Substitutions in a minibinder against 6-O-methylguanine-DNA methyltransferase

The target is 6-O-methylguanine-DNA methyltransferase from Debaryomycetaceae.

Target sequence: MKITDESKVFYHSVYALIGKIPYGKVTSYGHIAYLLNRPQNSRLVGSSLKHLKFIAESLNREANPEDIIEPESVPWWRVISSAGKISPRGNSDNESRQARFLREEGVEVSNAYRIDLEKYGWFPDEVDF

Starting minibinder sequence: SLLEEIRRLEALLEEAIETIQAIEDLYEDAYEEGASEEKLAEVFKKMKEMYPYRRYLFRRLREVKRRYEAAMRRLNQ

A model of the two together, with the target as the first chain:
């Protein structure tokens, strides 16, 4: 995957925003894109999480120390579909892992990988970086 | 009644969630088909309207449920 300068800014913003999702809460790919004023590309948010390790490594090559993205510190598991479902935007094994991570935070995840967005959803109109 | 309002808001919220998913799918399909910048902007405008509406419904539903639960606690005293 080729990463342009414009794409680098997008990815940094996605990962920073995901870091703002409160512990024990979830949001959607589309809402992240909305907060970044890019709701048209919720799939790009999904793909940024699917390729988190690769993209972070690419960004880190030229990053200042304060801009280093540690993949393990990005709470990717807190991002689900707008329908309230754990979405297979990564590899297929990540669905059960995502459910486990969310359950460890006290989020109820059904056997069908559904989450009550009324109880656990985080959908602000804006976020300060 | 508060219970009737809860049920009405729950139905509206379910509709909003389904609509958001459908609009996101429509945008993706249009994008992959090479739709014009103008067409994509039209779908984007609908998306921008739906996200605040969904947030409003979540807030309203939580508010009415709190009032219902408080009323029920008073009746149980």
């Amino acid at each position: 995957m080729k990463i342009t300068d414009e794409s680098k800014v997008f990815y940094h913003s996605v990962y920073a925003l995901i870091g703002k999702i409160p512990y024990g809460k979830v949001t959607s790919y589309g809402h992240i894109a909305y907060l970044l004023n890019r709701p048209q590309n919720s799939r790009l948010v999904g793909s940024s999480l699917k390729h988190l390790k690769f993209i972070a490594e690419s960004l880190n090559r030229e990053a200042n120390p304060e801009d280093i993205i540690e993949p393990e510190s990005v709470p990717w598991w807190r991002v689900i579909s707008s329908a309230g479902k754990i979405s297979p935007r990564g590899n297929s094994d990540n669905e059960s892992r995502q459910a486990r991570f969310l359950r460890e935070e006290g989020v109820e995840v059904s056997n069908a990988y559904r989450i009550d967005l009324e109880k656990y959803g985080w959908f602000p109109d804006e976020v300060d970086f | 009644s508060l219970l009737e309002e809860i049920r009405r808001l729950e139905a509206l919220l379910e509709e909003a969630i389904e609509t958001i998913q459908a609009i996101e799918d429509l945008y993706e399909d249009a994008y992959e088909e090479g739709a014009s910048e103008e067409k994509l902007a039209e779908v984007f405008k609908k998306m921008k309207e739906m996200y605040p509406y969904r947030r409003y419904l979540f807030r309203r539903l939580r508010e009415v449920k709190r009032r219902y639960e408080a009323a029920m606690r008073r009746l149980n005293q």

All structures and binding outcomes described here are computed predictions, not measurements.

1. The starting design is the first reference. I17Q puts a polar amide in the binder's first helix, replacing an isoleucine that rests against target A83. Predicted affinity declines sharply from the reference. The variant cannot be placed reliably on the target, so its contacts are unknown, but the loss of a hydrophobic contact may contribute.

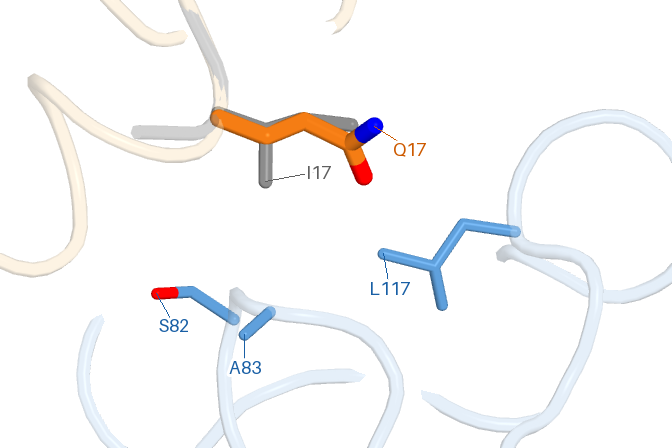
Binder substitution I17Q near target S82, A83 and L117, with the old side chain gray, the new one orange and target residues blue. Each close-up shows one of several predicted models, with close polar atoms joined by dashes; the description keeps to bonds found in a majority of the models.

2. E24D shortens a first-helix glutamate that hydrogen-bonds to target S82, while F58R replaces a second-helix ring lying against target L117, E118 and F123. Introduced into this binder, the pair is a large setback for predicted binding. No dependable binding geometry emerges. Aspartate may fall short of the serine, and arginine may suit the largely nonpolar patch poorly, but the effects cannot be separated.

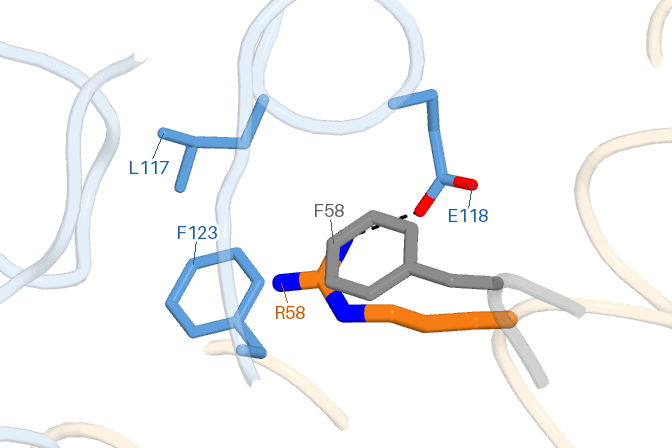
Binder substitution F58R with target L117, E118 and F123.

3. F44W and R54Y both alter the second helix, where binder F44 contacts target P39 and Q40, and binder R54 hydrogen-bonds to target H31 and leans on F123. Under this variant, interaction with the target is expected to be strongly disfavoured. The modelled placement is uncertain. Tryptophan could crowd its neighbours, or tyrosine could fail to reproduce the reach and hydrogen bonding of arginine.

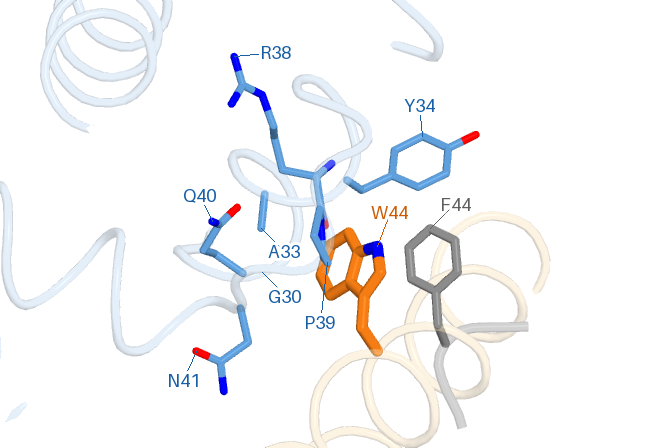
Binder substitution F44W with nearby target residues, including Y34, P39 and Q40.

4. I20H changes a first-helix residue that only grazes target S82, and F58M replaces the ring that meets target L117, E118 and F123. Much worse binding is predicted, and the complex has no well-defined arrangement. Methionine is hydrophobic but lacks a rigid aromatic face, which may matter here, although the polar histidine could equally be responsible.

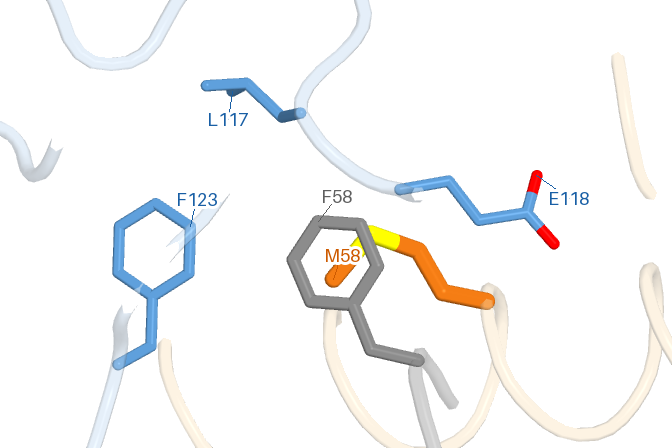
Binder substitution F58M beside target L117, E118 and F123.

5. R54V alone replaces the arginine that contacts target H31 and F123. The computed affinity of this variant comes out far behind the reference. No trustworthy contacts can be read, but the result isolates binder position 54. Valine probably cannot span the gap to the target, offers no side-chain hydrogen bond and is less suited to a helix.

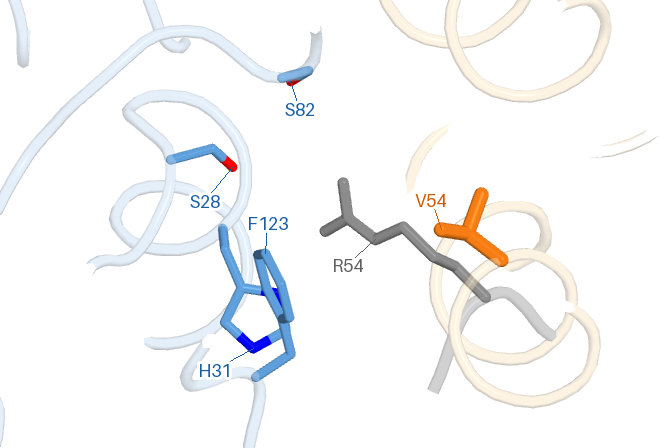
Binder substitution R54V with target S28, H31, S82 and F123.

6. R60K exchanges one basic residue for another at a second-helix site with no persistent target contact. Predicted affinity shows no real departure from the reference, and the substitution is not kept. Lysine also stays clear of the target, so preserving the charge at this site presumably leaves the interface undisturbed.

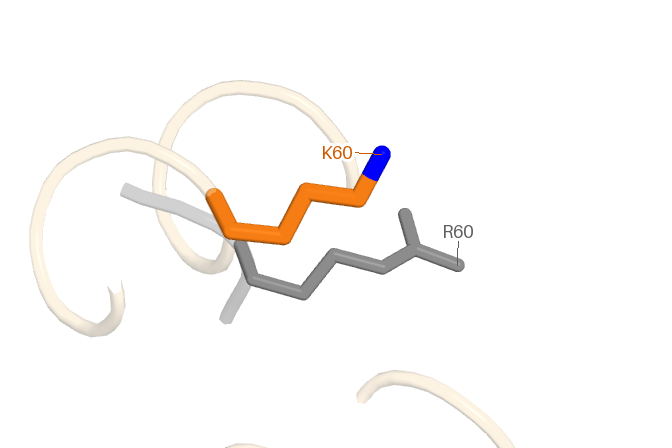
Binder substitution R60K, with no target residue near enough to draw.

7. I23V trims a first-helix side chain that does not consistently reach the target. In this binder, it is a neutral change for modelled binding and is not adopted. Valine likewise stays off the interface. Binder F44 loses its contact with target Q40, which suggests that this particular contact contributes little.

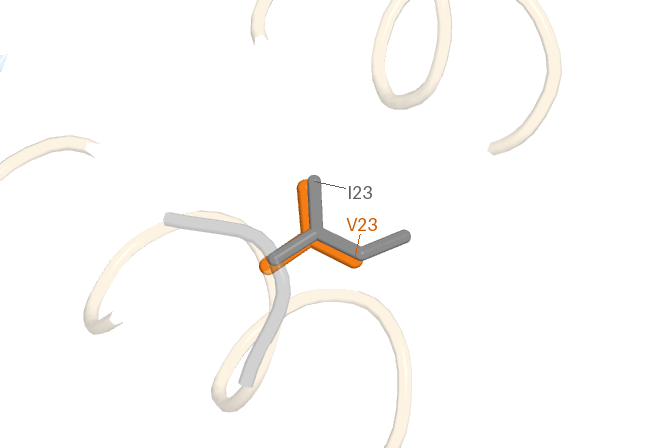
Binder substitution I23V, with no target residue within drawing range.

8. Y51M and F58V replace aromatic residues on the second helix. Binder Y51 sits against target G30 and Y34, and binder F58 against target L117, E118 and F123. Interaction is predicted to be strongly disfavoured, and the variant finds no reliable position. Broad ring surfaces may be needed at either site or at both.

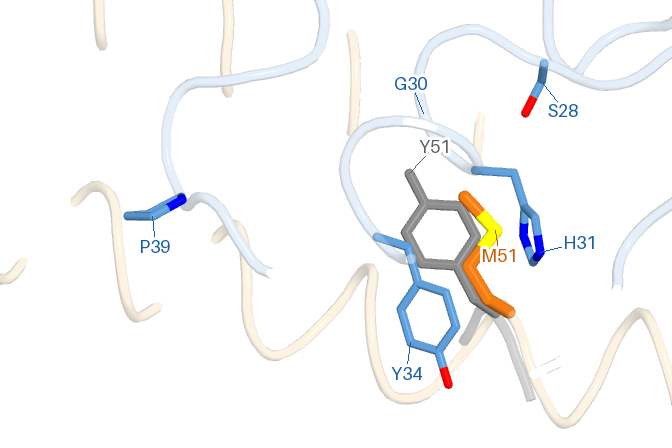
Binder substitution Y51M with target S28, G30, H31, Y34 and P39.

9. E28Q neutralises a first-helix glutamate that lies against target R43 and forms a salt bridge with it. E63A removes a second-helix charge with no lasting target contact. Better binding is predicted, and this variant replaces the starting design as the reference. Binder Q28 still touches target R43 and hydrogen-bonds to the backbone of Q40 and S42. Binder D29 takes up a salt bridge with target R43, while binder Y27 and Y31 gain contacts with target P39 and Q40, respectively. Binder F44, Y51 and P52 lose their respective contacts with target Q40, G30 and Y34. The interface appears to shift toward the first helix, though neither substitution can be credited alone.

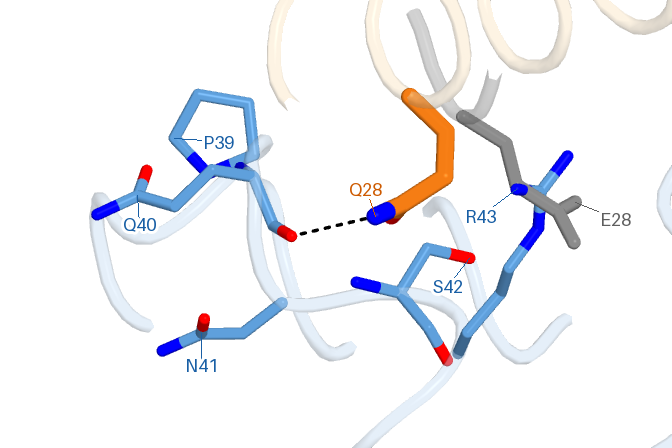
Binder substitution E28Q beside the target segment from P39 to R43.

10. Q28E restores the glutamate where the binder's glutamine bonds to the backbone of target Q40 and S42. R54Q shortens and neutralises the residue contacting target H31 and F123. Set against the reference, predicted affinity comes out far behind. Binder E28 regains its salt bridge with target R43 but loses the backbone bonds, and the other contact shifts of variant 9 reverse. Binder Q54 merely brushes target F123 and no longer bonds to H31. Given variant 5, losing the arginine is a likely cause, although the reversion may contribute.

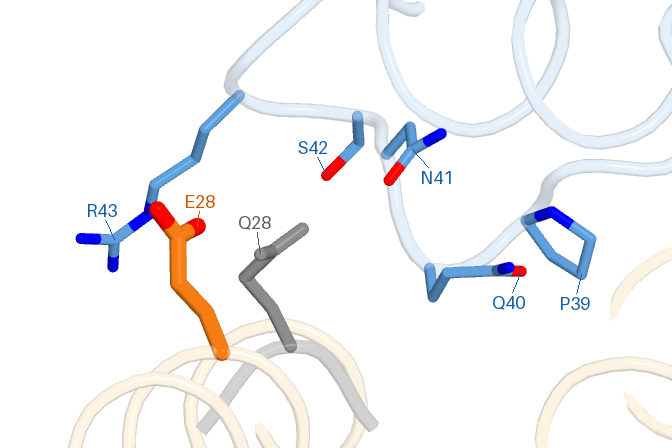
Binder substitution Q28E with target P39, Q40, N41, S42 and R43.

11. I17Q is made in the reference carrying E28Q and E63A, where the isoleucine touches target A83 and L117. Predicted affinity shows a large improvement, and the variant becomes the reference. Glutamine keeps both contacts and adds a hydrogen bond to the backbone of target A83. Binder R62 and K65 gain salt bridges with target E118 and D116, respectively. Binder Q21 loses its own bond to target A83, binder Q28 trades its bond to target Q40 for packing, and binder M47 leaves target P39. The new amide plausibly anchors the helix to the target loop, but the opposite result in variant 1 shows that its value depends on the rest of the binder.

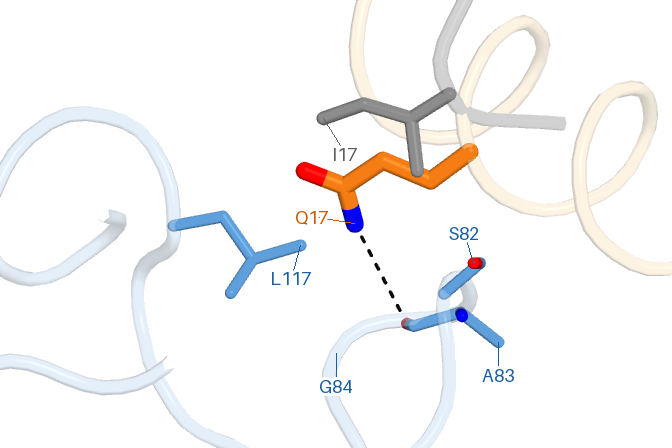
Binder substitution I17Q with target S82, A83, G84 and L117.

12. Q28E is paired with R60K, which lies away from the target. Binder Q28 now touches target Q40 and R43 and bonds to the backbone of S42 and R43. The pair is a neutral change for predicted binding and is not retained. Binder E28 preserves those interactions, adding contact with target N41 and S42 and a salt bridge with R43, while binder K60 remains uninvolved. Either amide or acid seems acceptable when the backbone bonds survive.

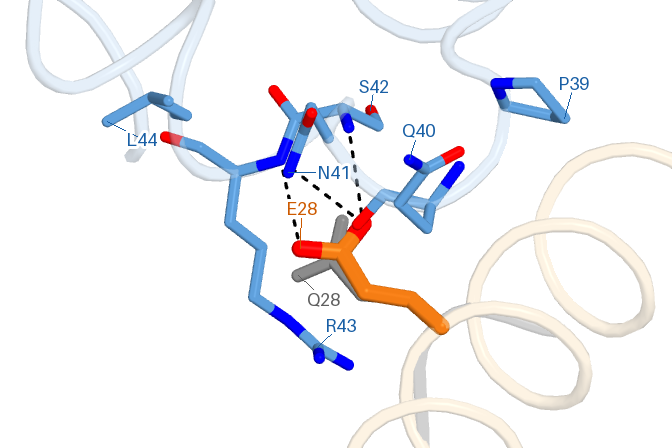
Binder substitution Q28E beside the target segment from P39 to L44.

13. Y27W enlarges the first-helix ring resting on target P39 and Q40, and Q28D puts a shorter, acidic residue at the site that bonds to the backbone of target S42 and R43. Under this variant, interaction is expected to be strongly disfavoured. Its position on the target is unresolved. Aspartate may not reach the backbone, or tryptophan may be too bulky beside the loop.

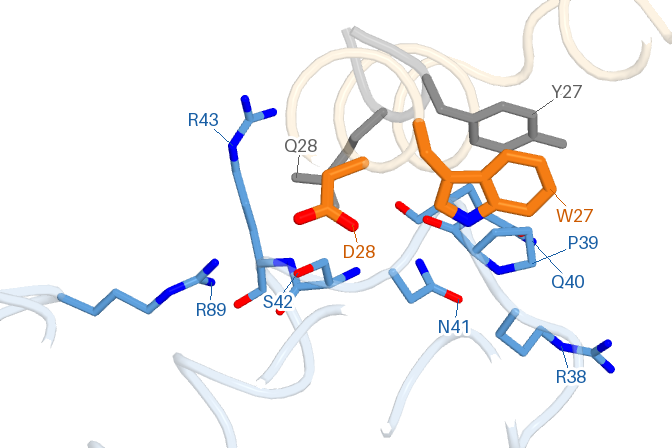
Binder substitutions Q28D and Y27W, laid onto the earlier design's pose, with target R38 to R43 and R89.

14. Q28E is combined with P52A. The glutamine bonds to the backbone of target S42 and R43, while the second-helix proline has no stable target contact in the reference. Better binding is predicted, and both substitutions are carried forward. Binder E28 keeps the backbone bonds and touches target Q40, N41 and R43, whereas binder A52 stays off the interface. Binder E14 gains a salt bridge with target R114, and binder Y51 gains contact with target H31. Since Q28E gives no gain in variant 12, a more regular helix after proline removal is a plausible explanation, though P52A is not tested alone.

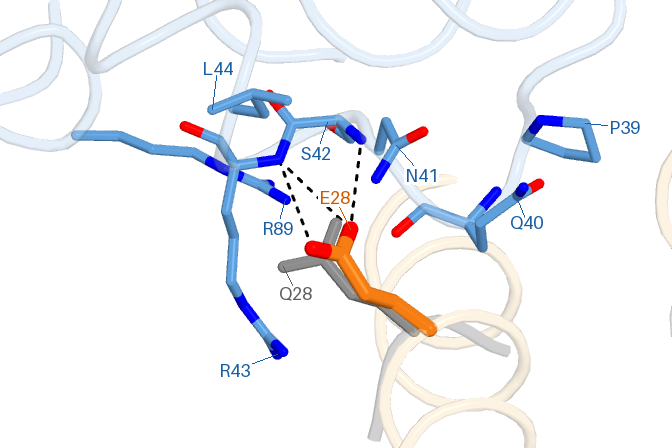
Binder substitution Q28E with target P39 to L44 and R89.

15. E18L and D25E alter first-helix acids that form salt bridges, binder E18 with target K85 and binder D25 with target R43 and R89. Computed affinity comes out about even, and the reference stands. The bridges disappear, leaving binder L18 and E25 in only marginal contact with target A83 and R43, respectively. Binder Q21 also loses its hold on target S82. The contacts do not explain why these losses cost so little.

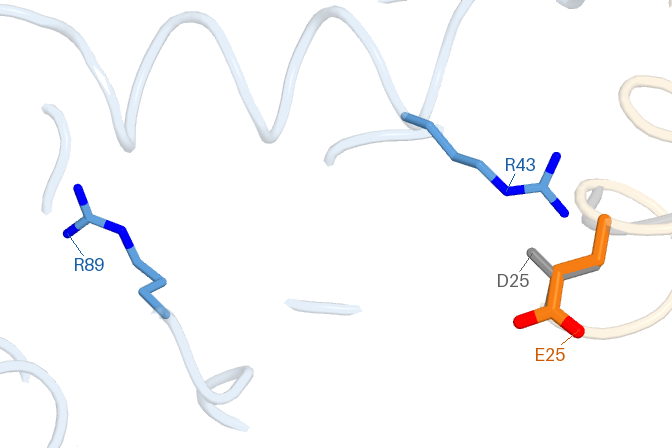
Binder substitution D25E with target R43 and R89.

16. D25E lengthens the acid paired with target R43 and R89, and R54I replaces the arginine lying against target F123. Predicted affinity declines steeply from the reference. Neither new residue holds a target contact. Binder E14 loses its bridge to target R114, binder Q21 its bond to target S82, and binder E28 its contact with target N41. Binder M47 gains contact with target Y34 and P39, and binder Y51 bonds to the backbone of target H31. Because D25E is tolerated in variant 15, R54I is the likelier cause.

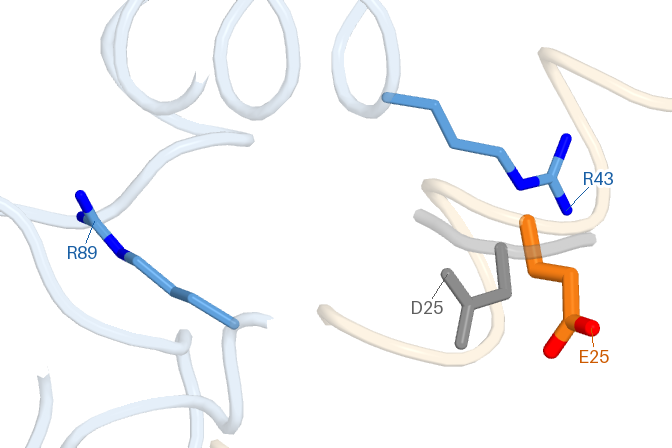
Binder substitution D25E beside target R43 and R89.

The best design overall is variant 14, which carries I17Q, P52A and E63A, with position 28 back at glutamate. Its interface is modelled with confidence, and its predicted binding is far better than that of the starting design.

Final sequence: SLLEEIRRLEALLEEAQETIQAIEDLYEDAYEEGASEEKLAEVFKKMKEMYAYRRYLFRRLRAVKRRYEAAMRRLNQ

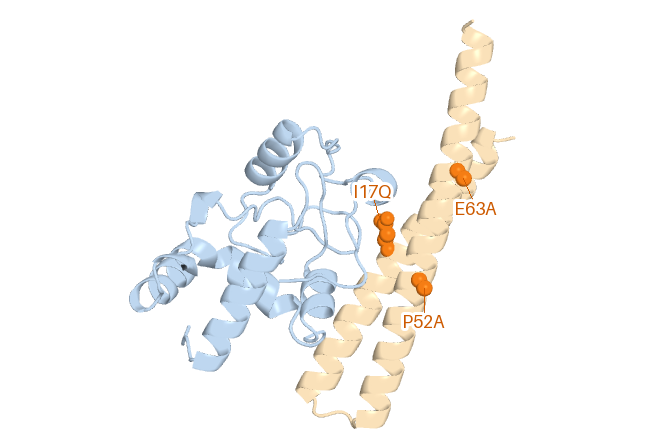
The final complex, with the target pale blue, the binder pale orange and side chains that differ from the start shown as orange spheres.

On the binder's first helix, the predictions favour polar side chains long enough to hydrogen-bond to the target backbone. These are glutamine at 17 for target A83, beneficial only in designs that also carry E63A, and glutamate or glutamine at 28 for target S42 and R43. Acidic residues face target R43, K85, R89 and R114, although the salt bridges from binder positions 18 and 25 appear dispensable.

On the second helix, the clearest preference is for arginine at 54, beside target F123, since every variant replacing it is predicted to bind far worse. The best design also keeps binder Y51 against target H31 and Y34, binder F58 against target L117, E118 and F123, and basic residues at 55, 62 and 65 facing target D125, E118 and D116. Evidence from paired substitutions favours alanine at the non-contacting binder positions 52 and 63. With the same caveat, it argues against removing the rings at 51 and 58, shortening 24 or 28 to aspartate, and placing tryptophan at 27 or 44.